Substitutions in a minibinder against bacterial tRNA-specific adenosine deaminase

The target was a bacterial tRNA-specific adenosine deaminase, with this sequence: MATPKDYGFMQRALELAEIAAERGEVPVGAVVVQNGEIIGEGSNRPIGNCDPSAHAEIVALRRAADHAGNYRLPDATLYVTIEPCTMCFGAMIHARISRLVYGATEPRAGVVESQLQLGQAGFFNHRIAVEGGVMAEEGGDLVRDFFQRKR

The starting design was a 70-residue minibinder: RRRLTRSRRHARLRRIFRRMFREMRRRGLVPNAESFEREIREQYSRYGWSKESRRALREALEELEREERR

The two are predicted to dock like this:
């Protein structure tokens, strides 16, 4: 269930999404939180980094793991402005995060509630509690506005 | 150029705080604008408050209070 603190952390993710947009990247932002502190931040960067895996979630997870000195991040929560894709959800499983909070749905590539329901899959050796819809209107508006400017 | 970017960021922050308050109130997380302000100030003090963020929050709260009097 969403808490007041989730909104503050999602607001930071939204700021990171805006940074991605300013760089010409699809505006997705993410933060990883452990023990009430942000330990990793990410903006979507596949174009700028020449890296097809440089989604906001992956960047945030890499920075969080470096901060913690461990690729496993127990009791961590990942906040992301848009529903994660298969790649990013798999990375969260490998990182052993406890909770995922996302904003807007991603109908084409989202795998939590859109294309699949990976949070309910039985074959993973780890479970992530999922919460969607936090600041969904703003997360969705950023992406929509970004693509409308390209027209 | 810098002023236009700050103006757009300020307007976006005001919209975000207004949406955040309405959503948190709908979910029962804060009962009113004063409680929302207290919650946001506490959270943002840990991560650095810009003058732009503080101003945007104040203006968003003033707008919300005026709307509630209608």
């Amino acid at each position: 269930m969403a808490t007041p603190k989730d909104y503050g952390f999602m607001q930071r993710a939204l700021e990171l999404a805006e940074i991605a947009a300013e760089r010409g990247e699809v505006p997705v932002g993410a933060v990883v939180v452990q023990n009430g502190e942000i330990i990793g931040e990410g903006s979507n960067r596949p174009i700028g980094n020449c890296d097809p895996s440089a989604h906001a979630e992956i960047v945030a997870l890499r920075r969080a793991a470096d901060h913690a000195g461990n690729y496993r991040l127990p009791d961590a929560t990942l906040y992301v402005t848009i529903e994660p894709c298969t790649m990013c959800f798999g990375a969260m499983i490998h990182a052993r995060i406890s909770r995922l909070v996302y904003g807007a749905t991603e109908p084409r590539a989202g795998v939590v509630e859109s294309q699949l329901q990976l949070g309910q899959a039985g074959f993973f050796n780890h479970r992530i509690a999922v919460e969607g819809g936090v600041m969904a209107e703003e997360g969705g508006d950023l992406v929509r506005d970004f693509f409308q400017r390209k027209r | 150029r810098r002023r236009l970017t700050r103006s757009r960021r300020h307007a976006r922050l005001r919209r975000i705080f207004r949406r955040m308050f309405r959503e948190m109130r709908r979910r029962g997380l804060v009962p009113n604008a004063e409680s929302f302000e207290r919650e946001i100030r506490e959270q943002y003090s840990r991560y650095g408050w810009s003058k732009e963020s503080r101003r945007a929050l104040r203006e968003a709260l003033e707008e919300l209070e005026r709307e509630e009097r209608r």

All structures and outcomes here were computed, and none was measured by experiment.

R19W against the starting design came out heavily in favor of the start for predicted binding. In the binder's first helix, R19 had formed salt bridges with an acidic cluster on the target, E137, E138 and D141. With tryptophan there, the binder could not be placed with confidence. A bulky, uncharged ring probably suited that cluster poorly.

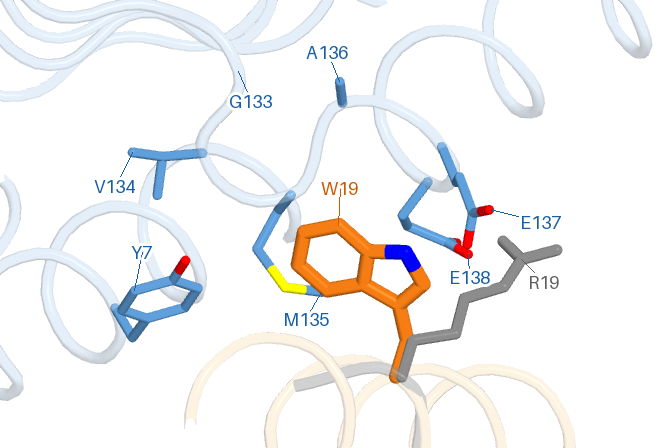
R19W laid onto the earlier pose, with the old side chain gray, the new one orange, and target residues including M135, E137 and E138 blue. Each close-up shows one of several predicted models, with close polar atoms joined by dashes; the text follows the consensus of the predictions, so the two can differ.

Following R19A and Q43T, predicted binding was essentially unaltered, and the start remained the incumbent. A19 rested against target E138 without the old salt bridges, and binder R15 lost its bridge to E138 too. In the second helix, T43 packed against target G8, where glutamine had hydrogen-bonded to the backbone of P4 and G8. Either the bridges were dispensable or the threonine made up for them.

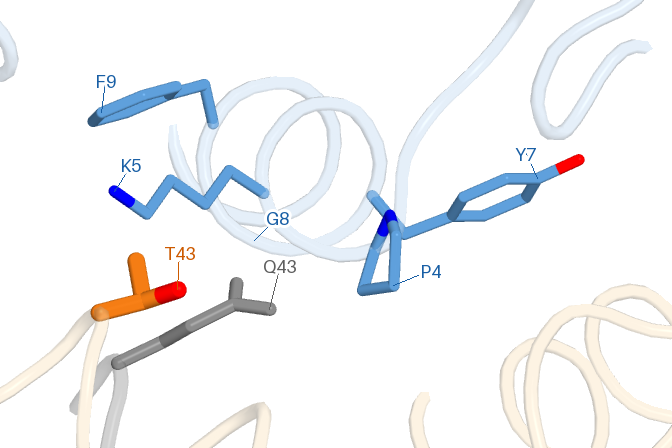
Q43T beside target P4, K5, G8 and F9.

If I16L and E23M were adopted, the prediction went, the incumbent would be much the better binder. I16 had lain against target Q11 and E138, while E23 had hydrogen-bonded to target Y7 and the backbone of M135. Methionine cannot reproduce a carboxylate's bonding, but with two changes and no reliable model of the complex, the cause stayed open.

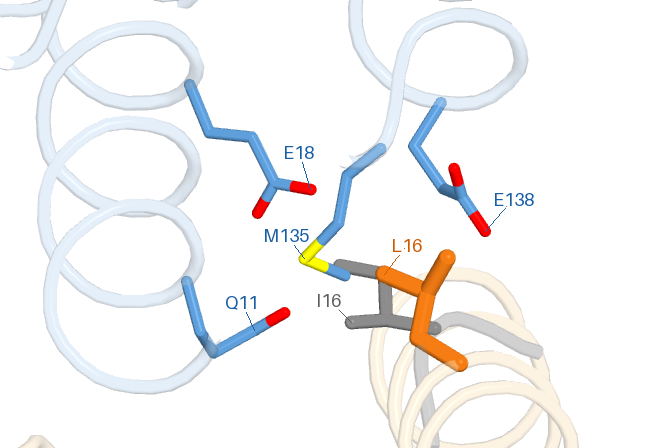
I16L among target Q11, E18, M135 and E138.

In the I40L and Q43T variant, the binder's modelled hold on the target was far stronger, and this became the incumbent. Neither new side chain did much directly. L40 grazed target P4 and G8, where isoleucine had made no steady contact, and T43 gave up glutamine's backbone hydrogen bonds for a light touch on target K5. The gains lay elsewhere: binder F17 and W49 both settled against target Q11, and W49 hydrogen-bonded to the backbone of G8, although binder R15 lost its bridge to E138. The pair may have reseated the second helix and the loop after it.

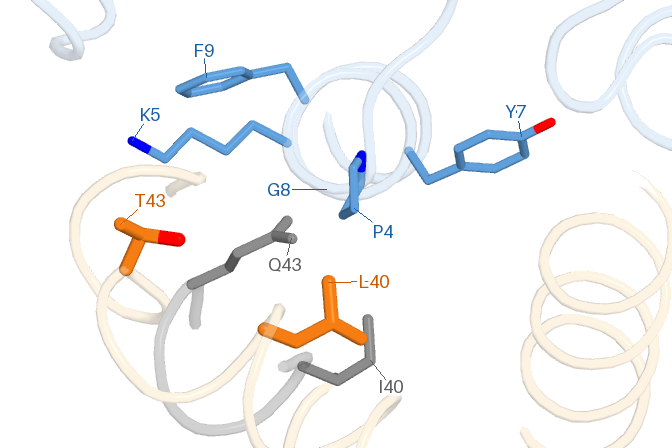
I40L and Q43T near target P4, K5, Y7, G8 and F9.

What E23K did to predicted binding was reduce it sharply. Lysine only brushed target Y7, forfeiting glutamate's hydrogen bonds to that tyrosine and to the M135 backbone, and binder R19 lost its bridge to target D141. The site appeared to need a hydrogen-bond acceptor, which a charged lysine side chain is not.

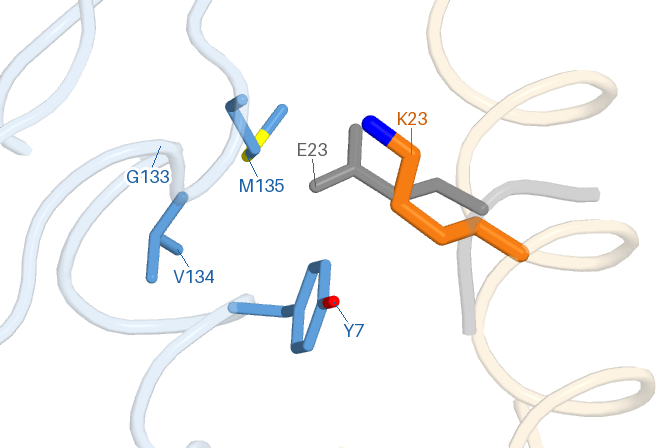
E23K with target Y7, G133, V134 and M135.

E23S with S50K, set against the incumbent, left the incumbent far ahead in computed binding. S23 scarcely reached target Y7. In the binder's loop, S50 had hydrogen-bonded to target E15 through both backbone and side chain, whereas K50 found no lasting partner despite its complementary charge. Binder W49 also lost its bond to target G8. Two polar anchors went together, so the cost could not be apportioned.

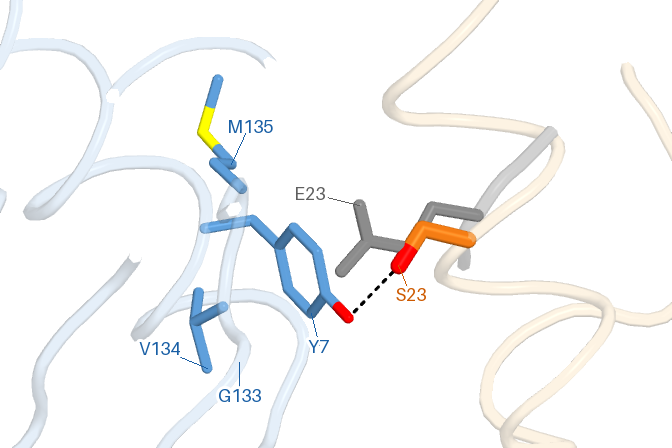
E23S opposite target Y7 and M135.

Following W49Y, predicted binding was greatly reduced. The tryptophan had lain against target G8, Q11 and R12 and hydrogen-bonded to the G8 backbone; tyrosine kept only the R12 contact. Its neighbor S50 lost its bonds to target E15, and new packing by binder T43 and Y44 did not compensate. The indole, with its broad face and NH donor, seemed to position the whole loop.

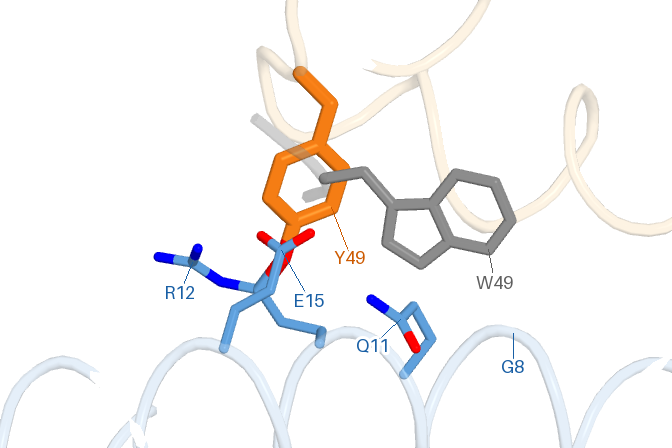
W49Y among target G8, Q11, R12 and E15.

If M24I and Y47V went ahead, the incumbent was expected to be the better binder by a wide margin. I24 retained methionine's contacts with target P4 and Y7, while V47 met target F9, R12 and I38 in place of tyrosine's K5, G8 and F9. Along the binder's first helix, however, R19 lost target D141, M20 lost Q11, and E23 lost the M135 backbone. Either β-branched residue might have shifted that helix on the target.

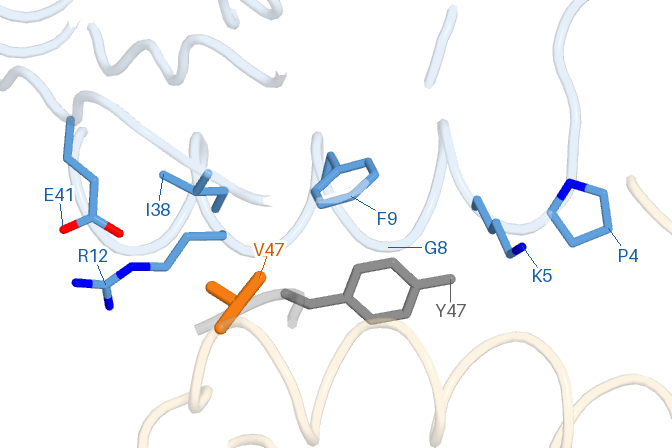
Y47V with target K5, G8, F9, R12 and I38.

In the R19M and E39D variant, the predicted hold was much weaker. Methionine made only glancing contact with target E138 and could form no salt bridges, while D39 stayed against target P4 as glutamate had. The binder's loop also loosened, with W49 leaving target G8 and S50 losing its backbone bond to E15. These losses apparently outweighed new contacts from binder T43 and Y47.

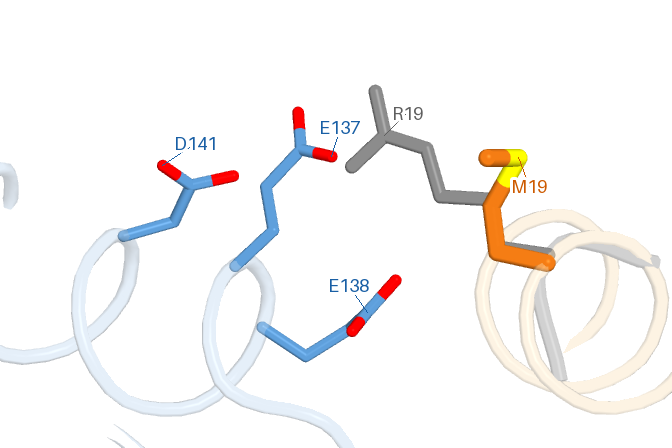
R19M facing target E137, E138 and D141.

The effect of R46L on modelled binding was a large reduction. From the second helix, R46 had both packed against target E37 and formed a salt bridge with it. Leucine, shorter and neutral, made no steady contact, and binder L29 slipped off target A2. As a lone substitution, this argued that arginine's reach and charge mattered here.

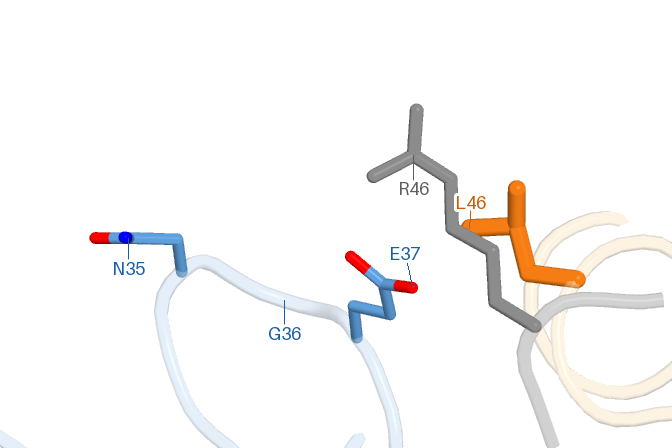
R46L near target N35, G36 and E37.

E23D versus the incumbent gave the predicted advantage to the incumbent, though less decisively than E23K had. Aspartate kept the hydrogen bond to target Y7 but lost the packing on its ring and the bond to the M135 backbone. Among other shifts, binder R27 lost its bridge to target E131. The charge was unchanged, so glutamate's extra methylene was probably what let it reach both partners.

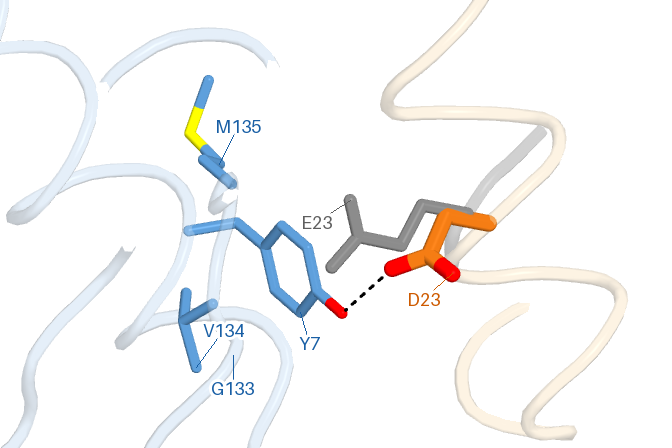
E23D beside target Y7, V134 and M135.

Following R19Y and E23S, computed binding fell steeply, and no trustworthy arrangement of the complex emerged. The substitutions removed both the arginine that bridged the target's acidic cluster and the glutamate that linked target Y7 and M135. The result echoed R19W, but the serine could equally have contributed.

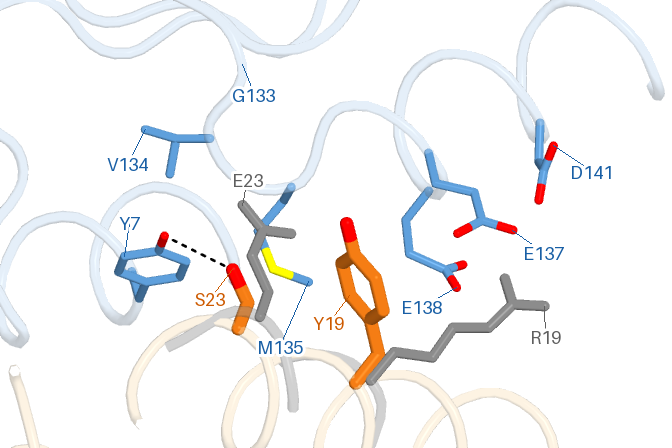
R19Y and E23S with target Y7, M135, E137, E138 and D141.

If R27K and G48T were made, the incumbent was predicted to remain far the better binder. K27 preserved the hydrogen bond to target Y7 but lacked arginine's bridge to E131 and its bond to the G133 backbone. In the loop, G48 had used its backbone to hydrogen-bond to target R12, whereas T48 merely skimmed R12 and E15. Glycine allows turns that threonine resists, so loop strain was plausible, though this variant did not isolate it.

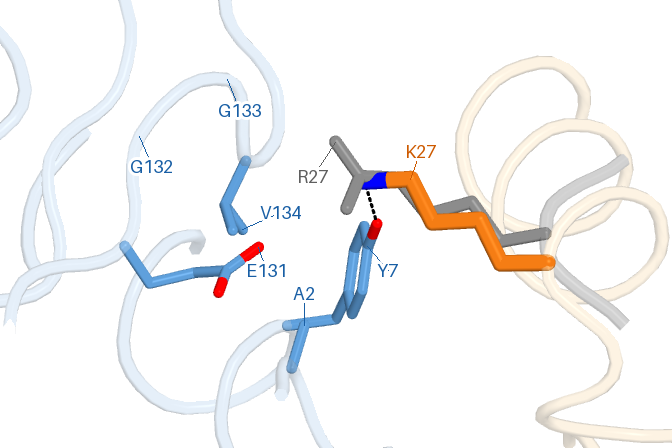
R27K near target Y7, E131 and G133.

In the R19E and S53N variant, the computed hold on the target was far weaker. E19 put a negative charge beside target E138, turning attraction into likely repulsion. In the third helix, S53 had hydrogen-bonded to target Q11 and E15, which the larger asparagine hardly touched. Binder W49 again came away from target G8, and S50 lost its backbone bond to E15. Either substitution could have been costly.

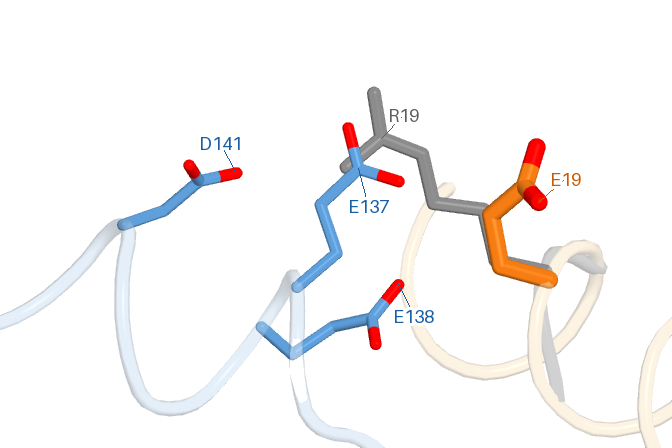
R19E facing target E137, E138 and D141.

What R9K with W49Y did to expected binding was lower it substantially. K9 lost arginine's salt bridge to target E22, and Y49 exchanged tryptophan's packing and hydrogen bond for faint contacts with target Q11 and E15. Binder S50 let go of E15, just as with W49Y alone, so the tyrosine may have sufficed to explain the loss.

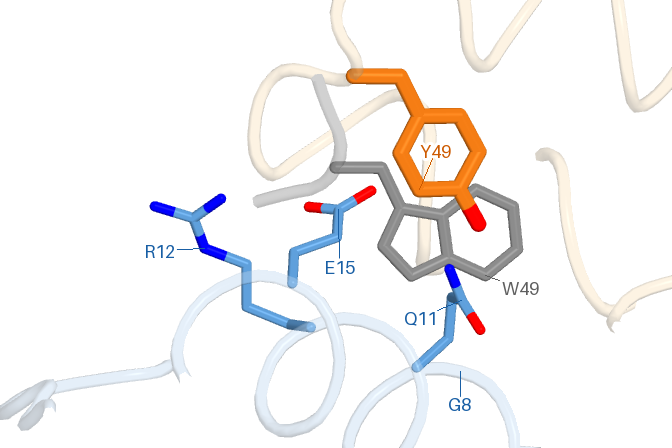
W49Y with target G8, Q11, R12 and E15.

Y47A against the incumbent went to the variant on predicted binding, and the alanine was carried forward. Tyrosine had covered target K5, G8 and F9, while alanine touched only F9, and binder M20 lost its contact with target Q11. The contacts did not explain the gain. A small, helix-favoring residue may have let the second helix sit more comfortably.

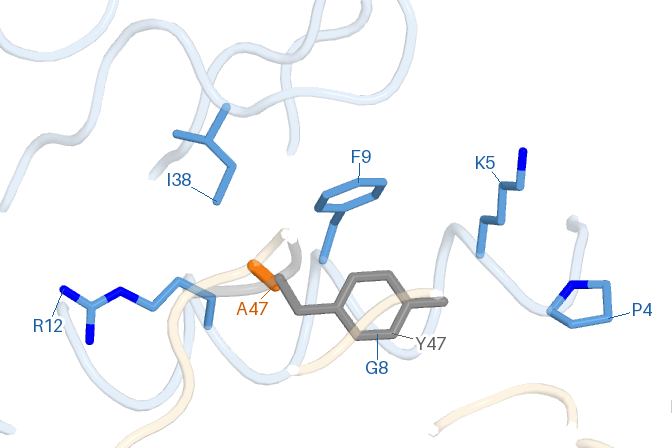
Y47A beside target K5, G8 and F9.

Following R19A and A47Y, modelled binding was reduced. A19 gave up the salt bridges and only grazed target E138. The restored tyrosine packed against target F9, E37 and I38 and hydrogen-bonded to the G36 backbone, and binder E42 gained a bridge to target K5, all to no net benefit. Undoing Y47A could by itself account for the decline, so this said little about the need for R19.

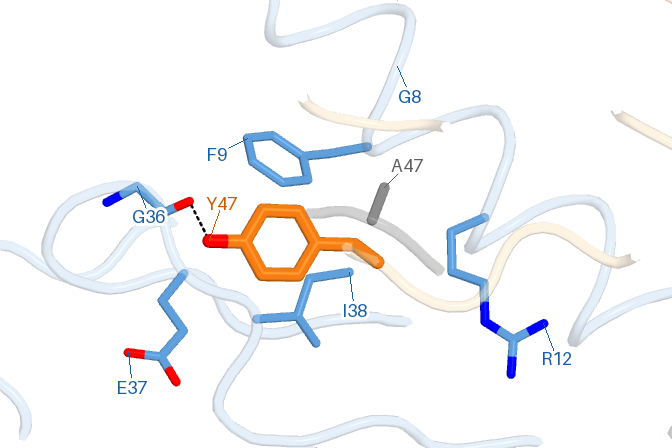
A47Y among target F9, G36, E37 and I38.

If M20A and W49A went ahead, the incumbent was expected to bind far better than the variant, which could not be positioned reliably. M20 had packed against target Y7 and M135, and W49 against G8, Q11 and R12. Trimming both to methyl groups presumably hollowed out the interface, although methionine's own share was unknown.

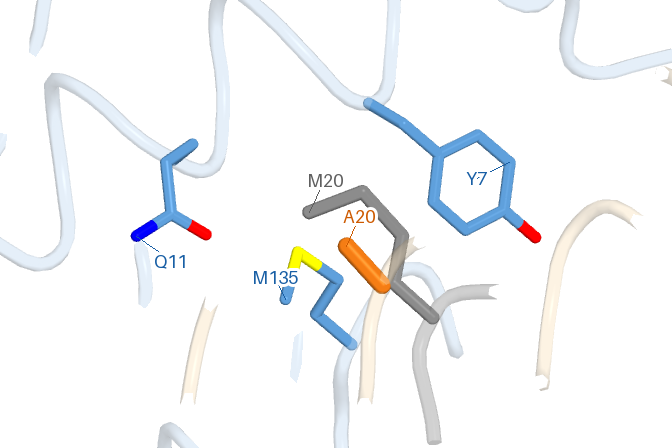
M20A with target Y7, Q11 and M135.

In the F17M and R27K variant, the predicted hold was stronger, and both substitutions were kept. M17 lay against target Q11 as phenylalanine had, and binder M20 regained its own contact with Q11. K27 again kept the bond to target Y7 while losing E131 and G133. The flexible methionine may have eased local packing, but neither change was tested alone. Since lysine was tolerated here, G48T became the likelier cause of the earlier loss with R27K.

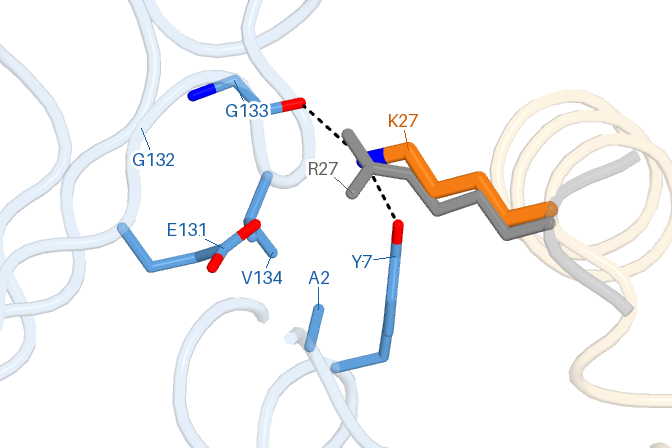
R27K beside target A2, Y7, E131 and G133.

That variant was the best overall. It carried F17M, R27K, I40L, Q43T and Y47A, had a confidently modelled interface, and was predicted to bind far better than the start. Its sequence was: RRRLTRSRRHARLRRIMRRMFREMRRKGLVPNAESFERELRETYSRAGWSKESRRALREALEELEREERR

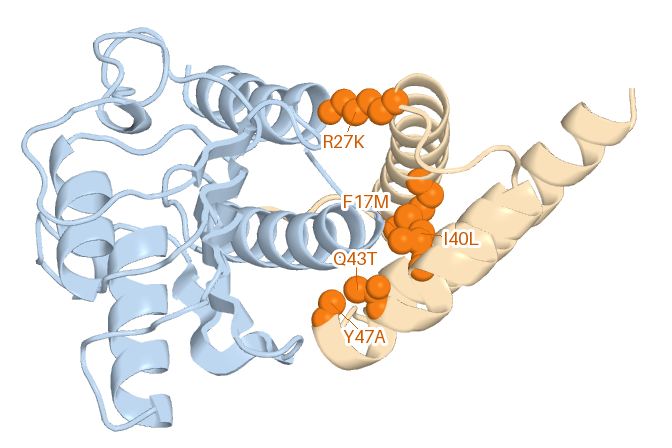
The final complex, with the target pale blue, the binder pale orange, and side chains that differ from the start as orange spheres.

Taken together, the predictions favored a binder that packed around the target's N-terminal helix and fixed that packing with well-placed polar groups. The clearest requirements came from single substitutions: glutamate at binder position 23, long enough to reach both target Y7 and the M135 backbone; tryptophan at 49, against target G8 and Q11; and arginine at 46, paired with target E37. Binder M17, M20, M24 and L29 supplied nonpolar packing around target P4, Y7, Q11 and M135. Small residues at 48, 50 and 53 appeared to suit the surface at target Q11, R12 and E15, though each was changed only alongside another position.

The predictions also favored leucine at 40 together with threonine at 43, alanine over tyrosine at 47, and methionine at 17 together with lysine at 27, none of which won by making more direct contacts itself. Arginine remained the safest choice at 19, facing the target's acidic cluster, although alanine may have been tolerable. The things to avoid were aromatic bulk at 19, and probably methionine or an acid there; a shorter or positive side chain at 23; loss of the charged reach at 46; and changes that pulled the binder's W49 loop away from target G8 and E15.